Researcher: The target is a bacterial HicB-like antitoxin domain protein: MAIILKERATALTAIVEPSDGKYVIVCPELDLAAEGDTLEAAFEDLIEMAIDYAEQYMEEYDRFSQSPNRAAHAPFIQAIHAMGSKEHVKTLFT

The starting antibody Fv is: VH: QVQLVQSGAEVKKPGASVKVSCKASGYTFTSHGMHWVRQAPGQGLEWVGWINPGKDKTFYAQKFRGRVTMTRDTSISTAYMELSRLRSDDTAVYYCARNLRRSYGFFAELGPWGRGTLVTVSS VL: QAVLTQPPSVSGAPGQRVTISCTGSSSNIGGVQVVHWYQQLPGTAPKLLIYEDDERPSGVPDRFSGSKSGTSASLAITGLQAEDEADYYCQSKEKNGIEVVFGGGTQLTVL

The two are predicted to dock like this:
Amino acid sequence: MAIILKERATALTAIVEPSDGKYVIVCPELDLAAEGDTLEAAFEDLIEMAIDYAEQYMEEYDRFSQSPNRAAHAPFIQAIHAMGSKEHVKTLFT
Amino acid sequence: QVQLVQSGAEVKKPGASVKVSCKASGYTFTSHGMHWVRQAPGQGLEWVGWINPGKDKTFYAQKFRGRVTMTRDTSISTAYMELSRLRSDDTAVYYCARNLRRSYGFFAELGPWGRGTLVTVSS
Amino acid sequence: QAVLTQPPSVSGAPGQRVTISCTGSSSNIGGVQVVHWYQQLPGTAPKLLIYEDDERPSGVPDRFSGSKSGTSASLAITGLQAEDEADYYCQSKEKNGIEVVFGGGTQLTVL
């Protein structure tokens, strides 16, 4: 019987929408959103939020990973946590 | 124990501005987001906006953009909401409400609430 | 008008079970957005009752439960007590992840 170990490059999405002279950027995989005066500022804020969320998730891993709405985030969280830096985490986004 | 103590009732005329405060205690002020929600007399809840007091970032409901400003003073653990160009239909109780959990992303669950600040706009 | 639709009122006798519906659309409940529930006792601020569809904050008894299916969410209250007489609001986000929306509220009467 073959056991398939799920190992993947986890890709996150950044969807950008201009809004009233600002940029809204959304990561639907993690239910995160940020807003900034420039696309770059909005993306930097999104990355910081993702890193902060991953940190909280790992601190309470059992609670988050067992939540029906948050369990699917776990592979992305583990990838973000393993990257360790903003520059590496950016590479997870397409 | 977390407490959110809001400023007292305000009576304003149309065209004026109001600034409501929400002083937080019992937790690290910058670790959780703060929402503002209003309730007109006899009506339901209406979201006004959110501030991340640690990063000084805000989201405002589309209805209030251009009229609302949310700020904070971290040295006294206080959040503020200022609403300008007041109209009679801005008469409402304005609540501050903290995210339940430490808020690194924009989460919308509203944990502890202040007791509300009545703002009356009358000519 | 409210983005999320709730019945204006529901009623039940002590000890009974009641449910309160919250109907949205594919742009909120029907998408990936979660639902939160609030209880507002007369003359008081709202209180978080259920978050993330079905999770209870500390101090909320297990006779309160939430569920979500399709474009609708439901709050169930079993073992109804007189002190449950209150207004109940559901809440979600629009699909842009920014705009927070509430249901119109449901007045629960305990007979």
């Amino acid at each position: 019987m073959a056991i398939i170990l799920k190992e993947r490059a986890t890709a996150l999405t950044a969807i950008v929408e201009p809004s009233d002279g600002k940029y809204v950027i959304v990561c639907p995989e993690l239910d995160l959103a940020a807003e900034g005066d420039t696309l770059e500022a909005a993306f930097e804020d999104l990355i910081e939020m993702a890193i902060d969320y991953a940190e909280q998730y790992m601190e309470e891993y059992d609670r988050f990973s067992q939540s029906p709405n948050r369990a699917a985030h776990a592979p992305f969280i583990q990838a973000i946590h393993a990257m360790g830096s903003k520059e590496h985490v950016k590479t997870l986004f397409t | 124990q977390v407490q959110l103590v809001q400023s007292g009732a305000e009576v304003k005329k149309p065209g004026a501005s109001v600034k409501v405060s929400c002083k937080a205690s019992g937790y690290t002020f910058t670790s959780h987001g703060m929402h503002w929600v209003r309730q007109a007399p006899g009506q339901g809840l209406e979201w006004v906006g959110w501030i991340n007091p640690g990063k000084d970032k805000t989201f405002y409901a589309q209805k209030f953009r251009g009229r609302v400003t949310m700020t904070r003073d971290t040295s006294i653990s206080t959040a503020y909401m200022e609403l300008s160009r007041l109209r009679s239909d801005d008469t409402a109780v304005y609540y501050c409400a903290r995210n339940l959990r430490r808020s690194y992303g924009f989460f919308a669950e509203l944990g502890p609430w202040g007791r509300g600040t009545l703002v009356t706009v009358s000519s | 008008q409210a983005v999320l639709t709730q019945p204006p009122s529901v009623s039940g006798a002590p000890g009974q079970r009641v449910t309160i519906s919250c109907t949205g659309s594919s742009s909120n409940i029907g998408g990936v957005q979660v639902v939160h529930w609030y209880q507002q006792l007369p003359g008081t601020a709202p209180k978080l009752l259920i978050y993330e569809d079905d999770e209870r904050p500390s101090g909320v008894p297990d006779r309160f439960s939430g569920s979500k299916s399709g474009t609708s969410a439901s709050l169930a209250i079993t073992g109804l007590q007189a002190e449950d007489e209150a207004d109940y609001y559901c809440q979600s986000k629009e699909k842009n992840g920014i705009e927070v929306v509430f249901g119109g509220g449901t007045q629960l009467t305990v007979l």

Modeller: Every structure and outcome here is a computed prediction, with nothing measured in a lab.

Researcher: What does H:K57N do? In CDR-H2, H:Lys57 forms a salt bridge with Asp45 (each chain is numbered sequentially, and unprefixed residues are the target's).

Modeller: It is predicted to be neutral, so lysine stays. Asparagine hydrogen-bonds to Asp45, suggesting that a polar contact can replace the charge pair.

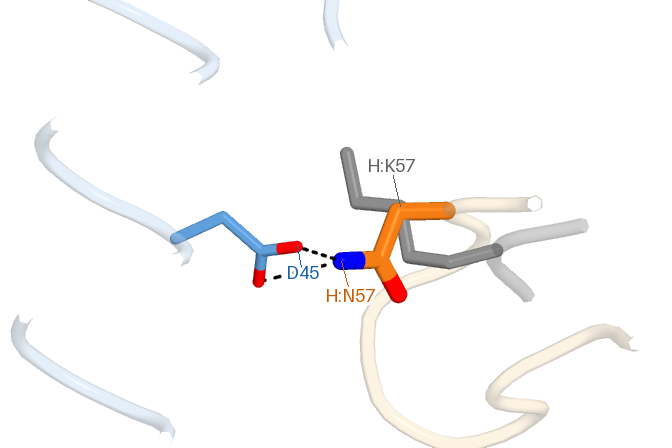
H:K57N beside Asp45, with the old side chain gray, the new one orange and target residues blue. The close-ups each come from a single predicted structure, whose polar contacts are dashed; a bond that most other predictions lack is treated as absent in the text.

Researcher: And L:D54W + L:E55L in CDR-L2? L:Asp54 grazes Pro68, and L:Glu55 pairs with Arg63.

Modeller: This variant scores far below the start and is dropped. It cannot be placed reliably on the target. Losing the charge pair or adding hydrophobic bulk might be responsible.

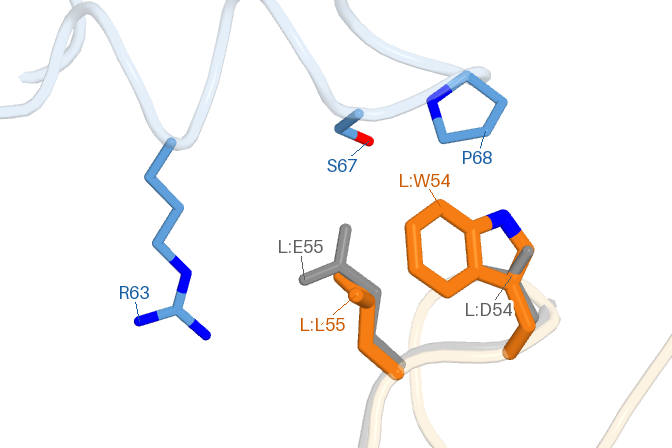
L:D54W + L:E55L laid onto the earlier pose, near Arg63, Ser67 and Pro68.

Researcher: What about H:R101L + H:Y104N + L:E52I? In CDR-H3, H:Arg101 lies near the similarly charged Arg70 and H:Tyr104 rests against Asp52, while L:Glu52 forms a salt bridge with Arg70.

Modeller: It is a poorer predicted binder, so the start stands. Its placement is too uncertain for contacts to explain why.

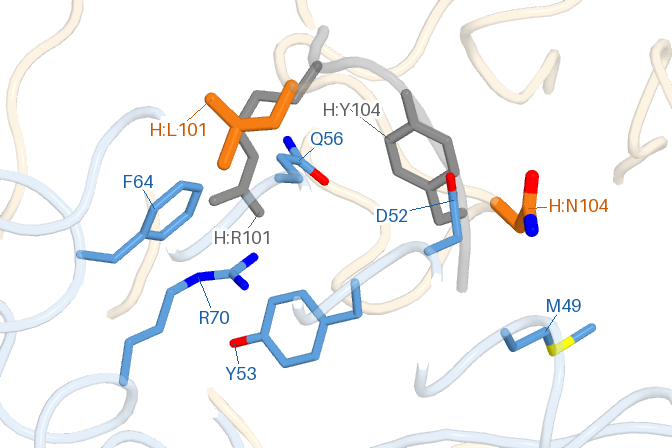
H:R101L + H:Y104N with Asp52, Tyr53, Gln56 and Arg70.

Researcher: H:T58I changes a CDR-H2 threonine that only brushes Glu35. What happens?

Modeller: It is predicted to be deleterious and is not kept. Isoleucine removes a hydroxyl and adds bulk, but without a dependable structure the cause is unclear.

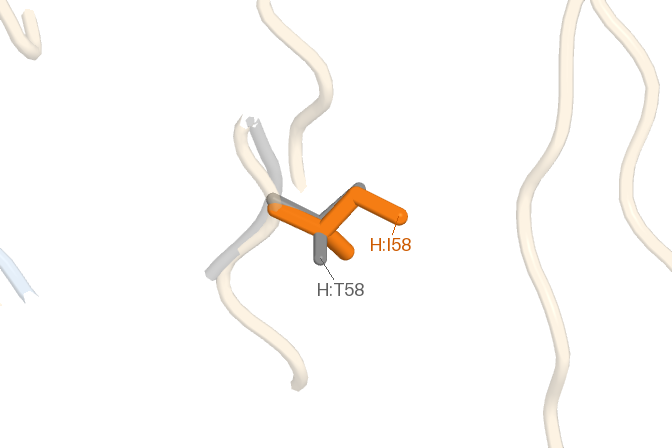
H:T58I, with no target residue near enough to draw.

Researcher: How does H:F106Y fare? H:Phe106, in CDR-H3, has no consistent target contact.

Modeller: The variant is predicted to bind more tightly and becomes the best design so far. Tyrosine nestles against Leu32, Met49, Asp52 and Tyr53. It hydrogen-bonds to the side chains of Asp52 and Gln56 and the backbone of Asp52 and Tyr53. In this background, the hydroxyl may help seat the ring against the target's helix.

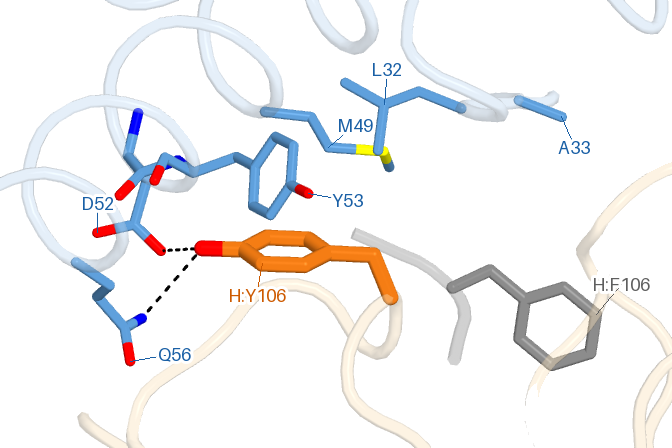
H:F106Y among Leu32, Met49, Asp52, Tyr53 and Gln56.

Researcher: H:Y106W + L:E55D replaces that tyrosine and shortens L:Glu55, which lies against Arg63 and pairs with its charge. What follows?

Modeller: It scores below the best design so far, and neither substitution stays. Tryptophan retains much of the packing but loses the hydrogen bonds, while aspartate keeps the salt bridge without the packing. Either could account for the decline.

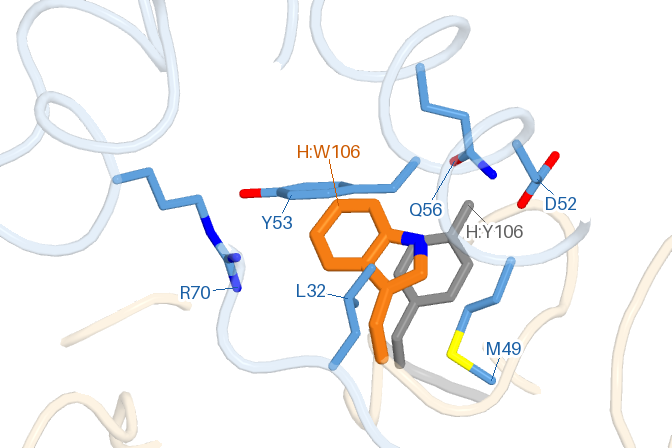
H:Y106W among Leu32, Met49, Tyr53 and Gln56.

Researcher: What of L:V34E + L:I98Q? L:Val34 in CDR-L1 touches Asn69, and L:Ile98 in CDR-L3 covers the strand residues Ala33 and Ala34.

Modeller: This is a far better predicted binder, and both substitutions carry forward. L:Glu34 still touches Asn69 and forms a salt bridge with Arg70, which L:Glu52 gives up. L:Gln98 hydrogen-bonds to the Ala33 backbone. Elsewhere, H:Tyr106 gains a backbone hydrogen bond with Arg70, and L:Gln33 bonds to Asp31. Polar groups plausibly suit the charged loop and accessible strand backbone, though their contributions cannot be separated.

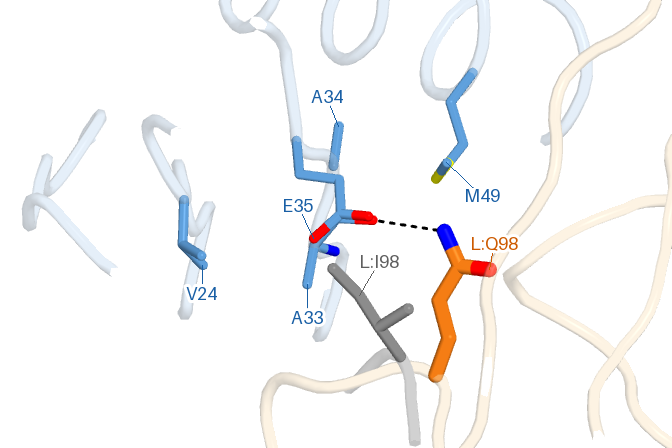
L:I98Q near Val24, Ala33, Ala34 and Glu35.

Researcher: And H:F107T? This CDR-H3 ring lies against Tyr53, Phe64 and Arg70.

Modeller: The variant is predicted to bind more weakly, so phenylalanine stays. Threonine reaches only Phe64 and is probably too small or polar for this partly aromatic patch.

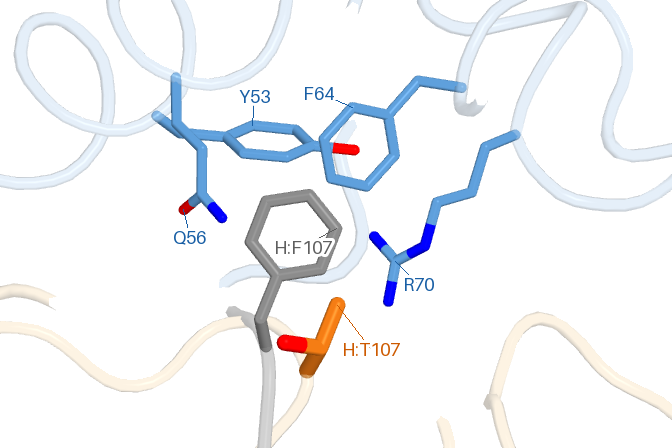
H:F107T with Tyr53, Gln56, Phe64 and Arg70.

Researcher: Consider H:Y106F + L:V32D + L:G97S. H:Tyr106 now contacts Leu32, Met49, Asp52, Tyr53 and Gln56, L:Val32 touches Asn69, and L:Gly97 skims Asp31 and Ala33.

Modeller: It scores above the best design so far and replaces it. Phenylalanine keeps the packing and the backbone bond with Arg70, so the hydroxyl seems dispensable in this background. L:Asp32 still touches Asn69, and L:Ser97 just reaches Ala33. H:Trp50 gains contact with Met49, and H:Phe59 with Ala33 and Ala34, although L:Lys93 loses its salt bridge to Asp31. That shift in packing may explain the gain, but no single substitution can take the credit.

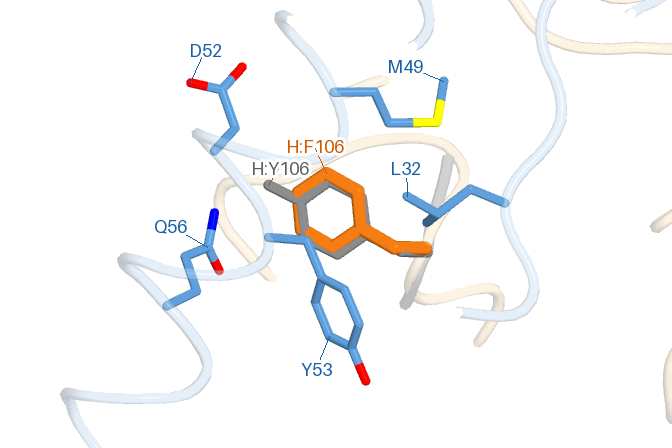
H:Y106F among Leu32, Met49, Asp52, Tyr53 and Gln56.

Researcher: What does L:D32Y + L:Q33Y + L:Q98N do? L:Asp32 meets Asn69, L:Gln33 hydrogen-bonds to Asp31, and L:Gln98 runs along Asp31, Leu32 and Ala33.

Modeller: It is predicted to be strongly deleterious and is discarded. L:Tyr32 hardly reaches Asn69, L:Tyr33 touches Asp31 without the hydrogen bond, and the shorter L:Asn98 contacts only Ala33. L:Glu34 and L:Asp53 also lose Asn69, so the cost probably reflects several disrupted polar contacts.

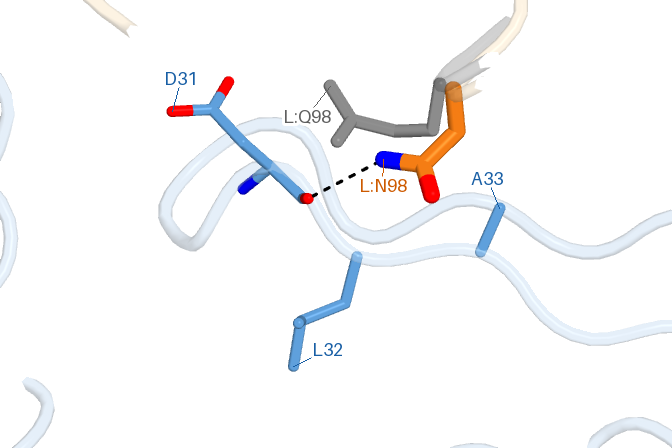
L:Q98N beside Asp31, Leu32 and Ala33.

Researcher: How about H:D56G + H:F107L? H:Asp56 in CDR-H2 makes no lasting contact, while H:Phe107 touches Tyr53, Gln56, Phe64 and Arg70.

Modeller: The pair is predicted to be neutral and is not adopted. Glycine makes no lasting contact either, and leucine keeps only Phe64. Threonine did the same, so these contacts don't explain the difference. Leucine's greater hydrophobic bulk might.

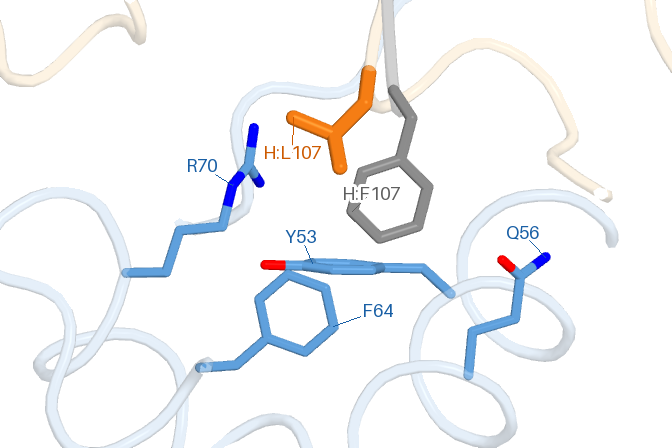
H:F107L with Tyr53, Gln56, Phe64 and Arg70.

Researcher: And H:F59N, where the CDR-H2 ring covers Ala33, Ala34 and Glu35?

Modeller: That gives a poorer predicted binder, so the ring stays. Asparagine makes no stable contact, and hydrogen bonds from H:Tyr60 to Glu35 and H:Arg65 to Ser19 disappear. A broad nonpolar face likely holds this region against the strand.

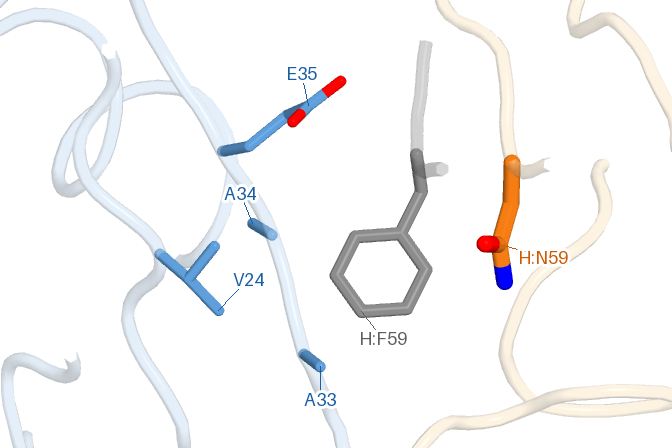
H:F59N near Val24, Ala33, Ala34 and Glu35.

Researcher: What happens with H:Y104L? The tyrosine now leans on Met49 and hydrogen-bonds to Asp52.

Modeller: It scores about level with the best design so far, which stays. Leucine only grazes both residues, suggesting that the tyrosine's contacts add little.

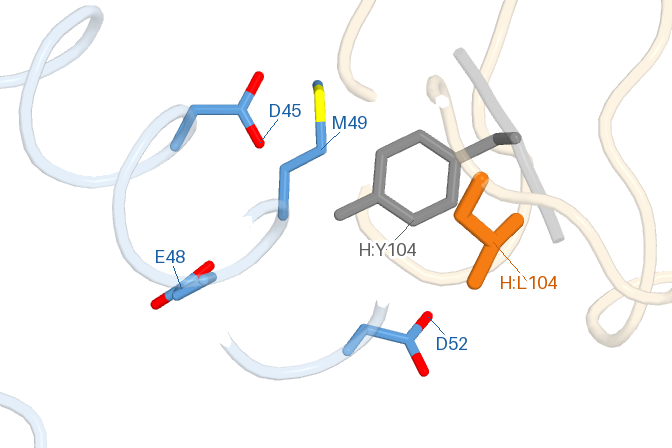
H:Y104L with Asp45, Glu48, Met49 and Asp52.

Researcher: And L:E52V + L:S97K? L:Glu52 in CDR-L2 now pairs with Arg63, and L:Ser97 lightly touches Ala33.

Modeller: This variant is predicted to bind more weakly and is set aside. Valine has no regular target contact, and lysine merely skims Asp31 and Ala33. The lost salt bridge is a plausible cause, though the lysine may contribute.

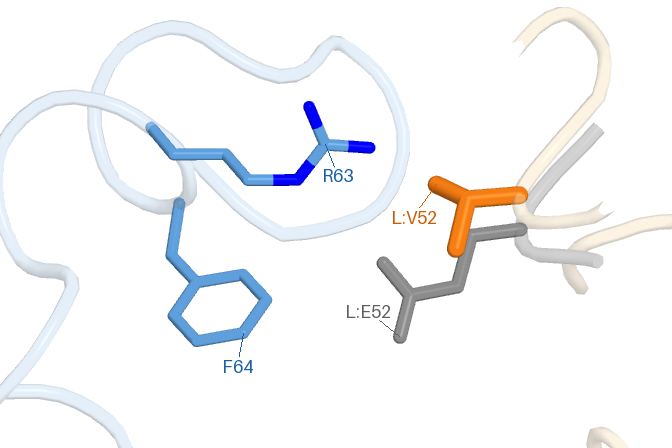
L:E52V near Arg63 and Phe64.

Researcher: What about L:D32I + L:E34R + L:D53E? All three existing residues contact Asn69, L:Asp53 through a hydrogen bond, and L:Glu34 also pairs with Arg70.

Modeller: It scores far below the best design so far and is dropped. L:Ile32 shifts to Asp31, and L:Glu53 scarcely reaches Asn69. L:Arg34 keeps Asn69 and hydrogen-bonds to Ser67, but the salt bridge is gone. Reversing the charge near Arg70 probably hurts, although that substitution is not isolated.

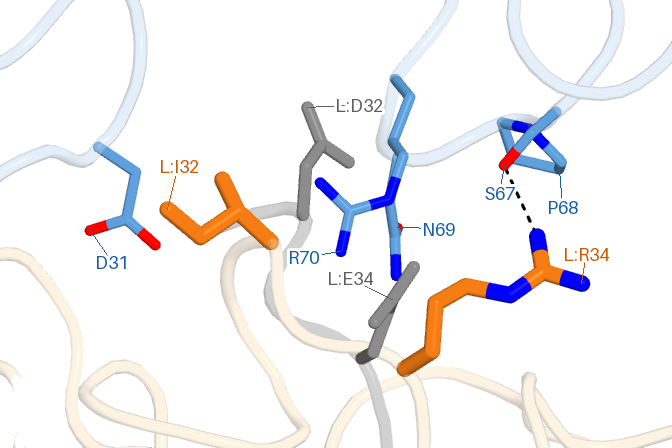
L:D32I + L:E34R with Asp31, Ser67, Asn69 and Arg70.

Researcher: How does H:Y104S + H:F107L fare? H:Tyr104 contacts Met49 and Asp52, and H:Phe107 sits against Tyr53, Gln56, Phe64 and Arg70.

Modeller: It is predicted to be neutral, so neither substitution is kept. Serine hydrogen-bonds to Asp52, leucine touches Arg70, and H:Phe106 trades Leu32 and Met49 for Phe64. The loop seems able to rearrange around these smaller side chains.

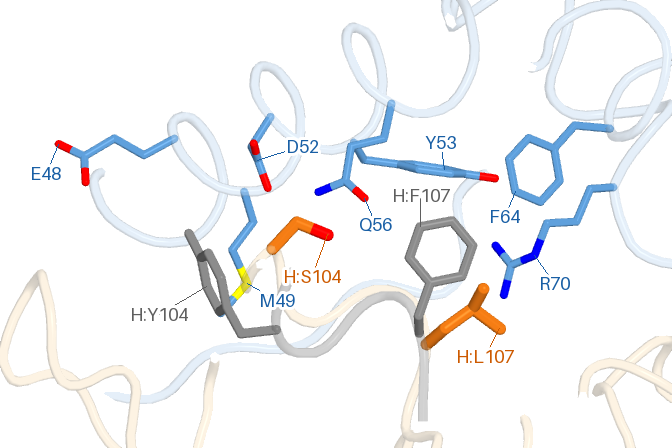
H:Y104S + H:F107L with Met49, Asp52, Phe64 and Arg70.

Researcher: Which design is best overall?

Modeller: The one carrying L:V32D + L:V34E + L:G97S + L:I98Q, with H:Phe106 as in the start. It is predicted to bind far more tightly than the start, with a confidently modelled interface: VH: QVQLVQSGAEVKKPGASVKVSCKASGYTFTSHGMHWVRQAPGQGLEWVGWINPGKDKTFYAQKFRGRVTMTRDTSISTAYMELSRLRSDDTAVYYCARNLRRSYGFFAELGPWGRGTLVTVSS VL: QAVLTQPPSVSGAPGQRVTISCTGSSSNIGGDQEVHWYQQLPGTAPKLLIYEDDERPSGVPDRFSGSKSGTSASLAITGLQAEDEADYYCQSKEKNSQEVVFGGGTQLTVL

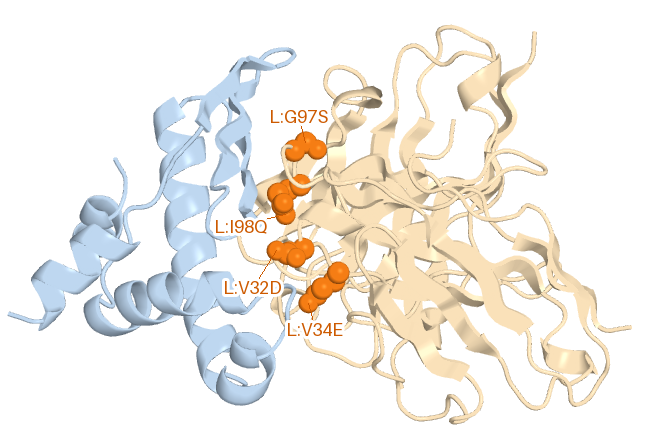
The final complex, with the target pale blue, the binder pale orange and side chains that differ from the start as orange spheres.

Researcher: What does this target want from a binder?

Modeller: The predictions favor hydrophobic packing from the heavy chain. H:Phe59 covers the Ala33 to Glu35 strand, and phenylalanine or tyrosine at H:106, depending on background, sits against Leu32, Met49 and Tyr53. H:107 takes phenylalanine or leucine, while H:57 and H:104 tolerate some variety.

On the light chain, where the evidence comes from combined substitutions, they favor acidic and polar groups: L:Glu34 for Arg70, L:Glu52 and L:Glu55 for Arg63, L:Asp32 and L:Asp53 around Asn69, and L:Gln33 and L:Gln98 along Asp31 to Ala33. They argue against making those acidic positions hydrophobic or positive, putting isoleucine at H:58, or placing small polar side chains at H:59 and H:107.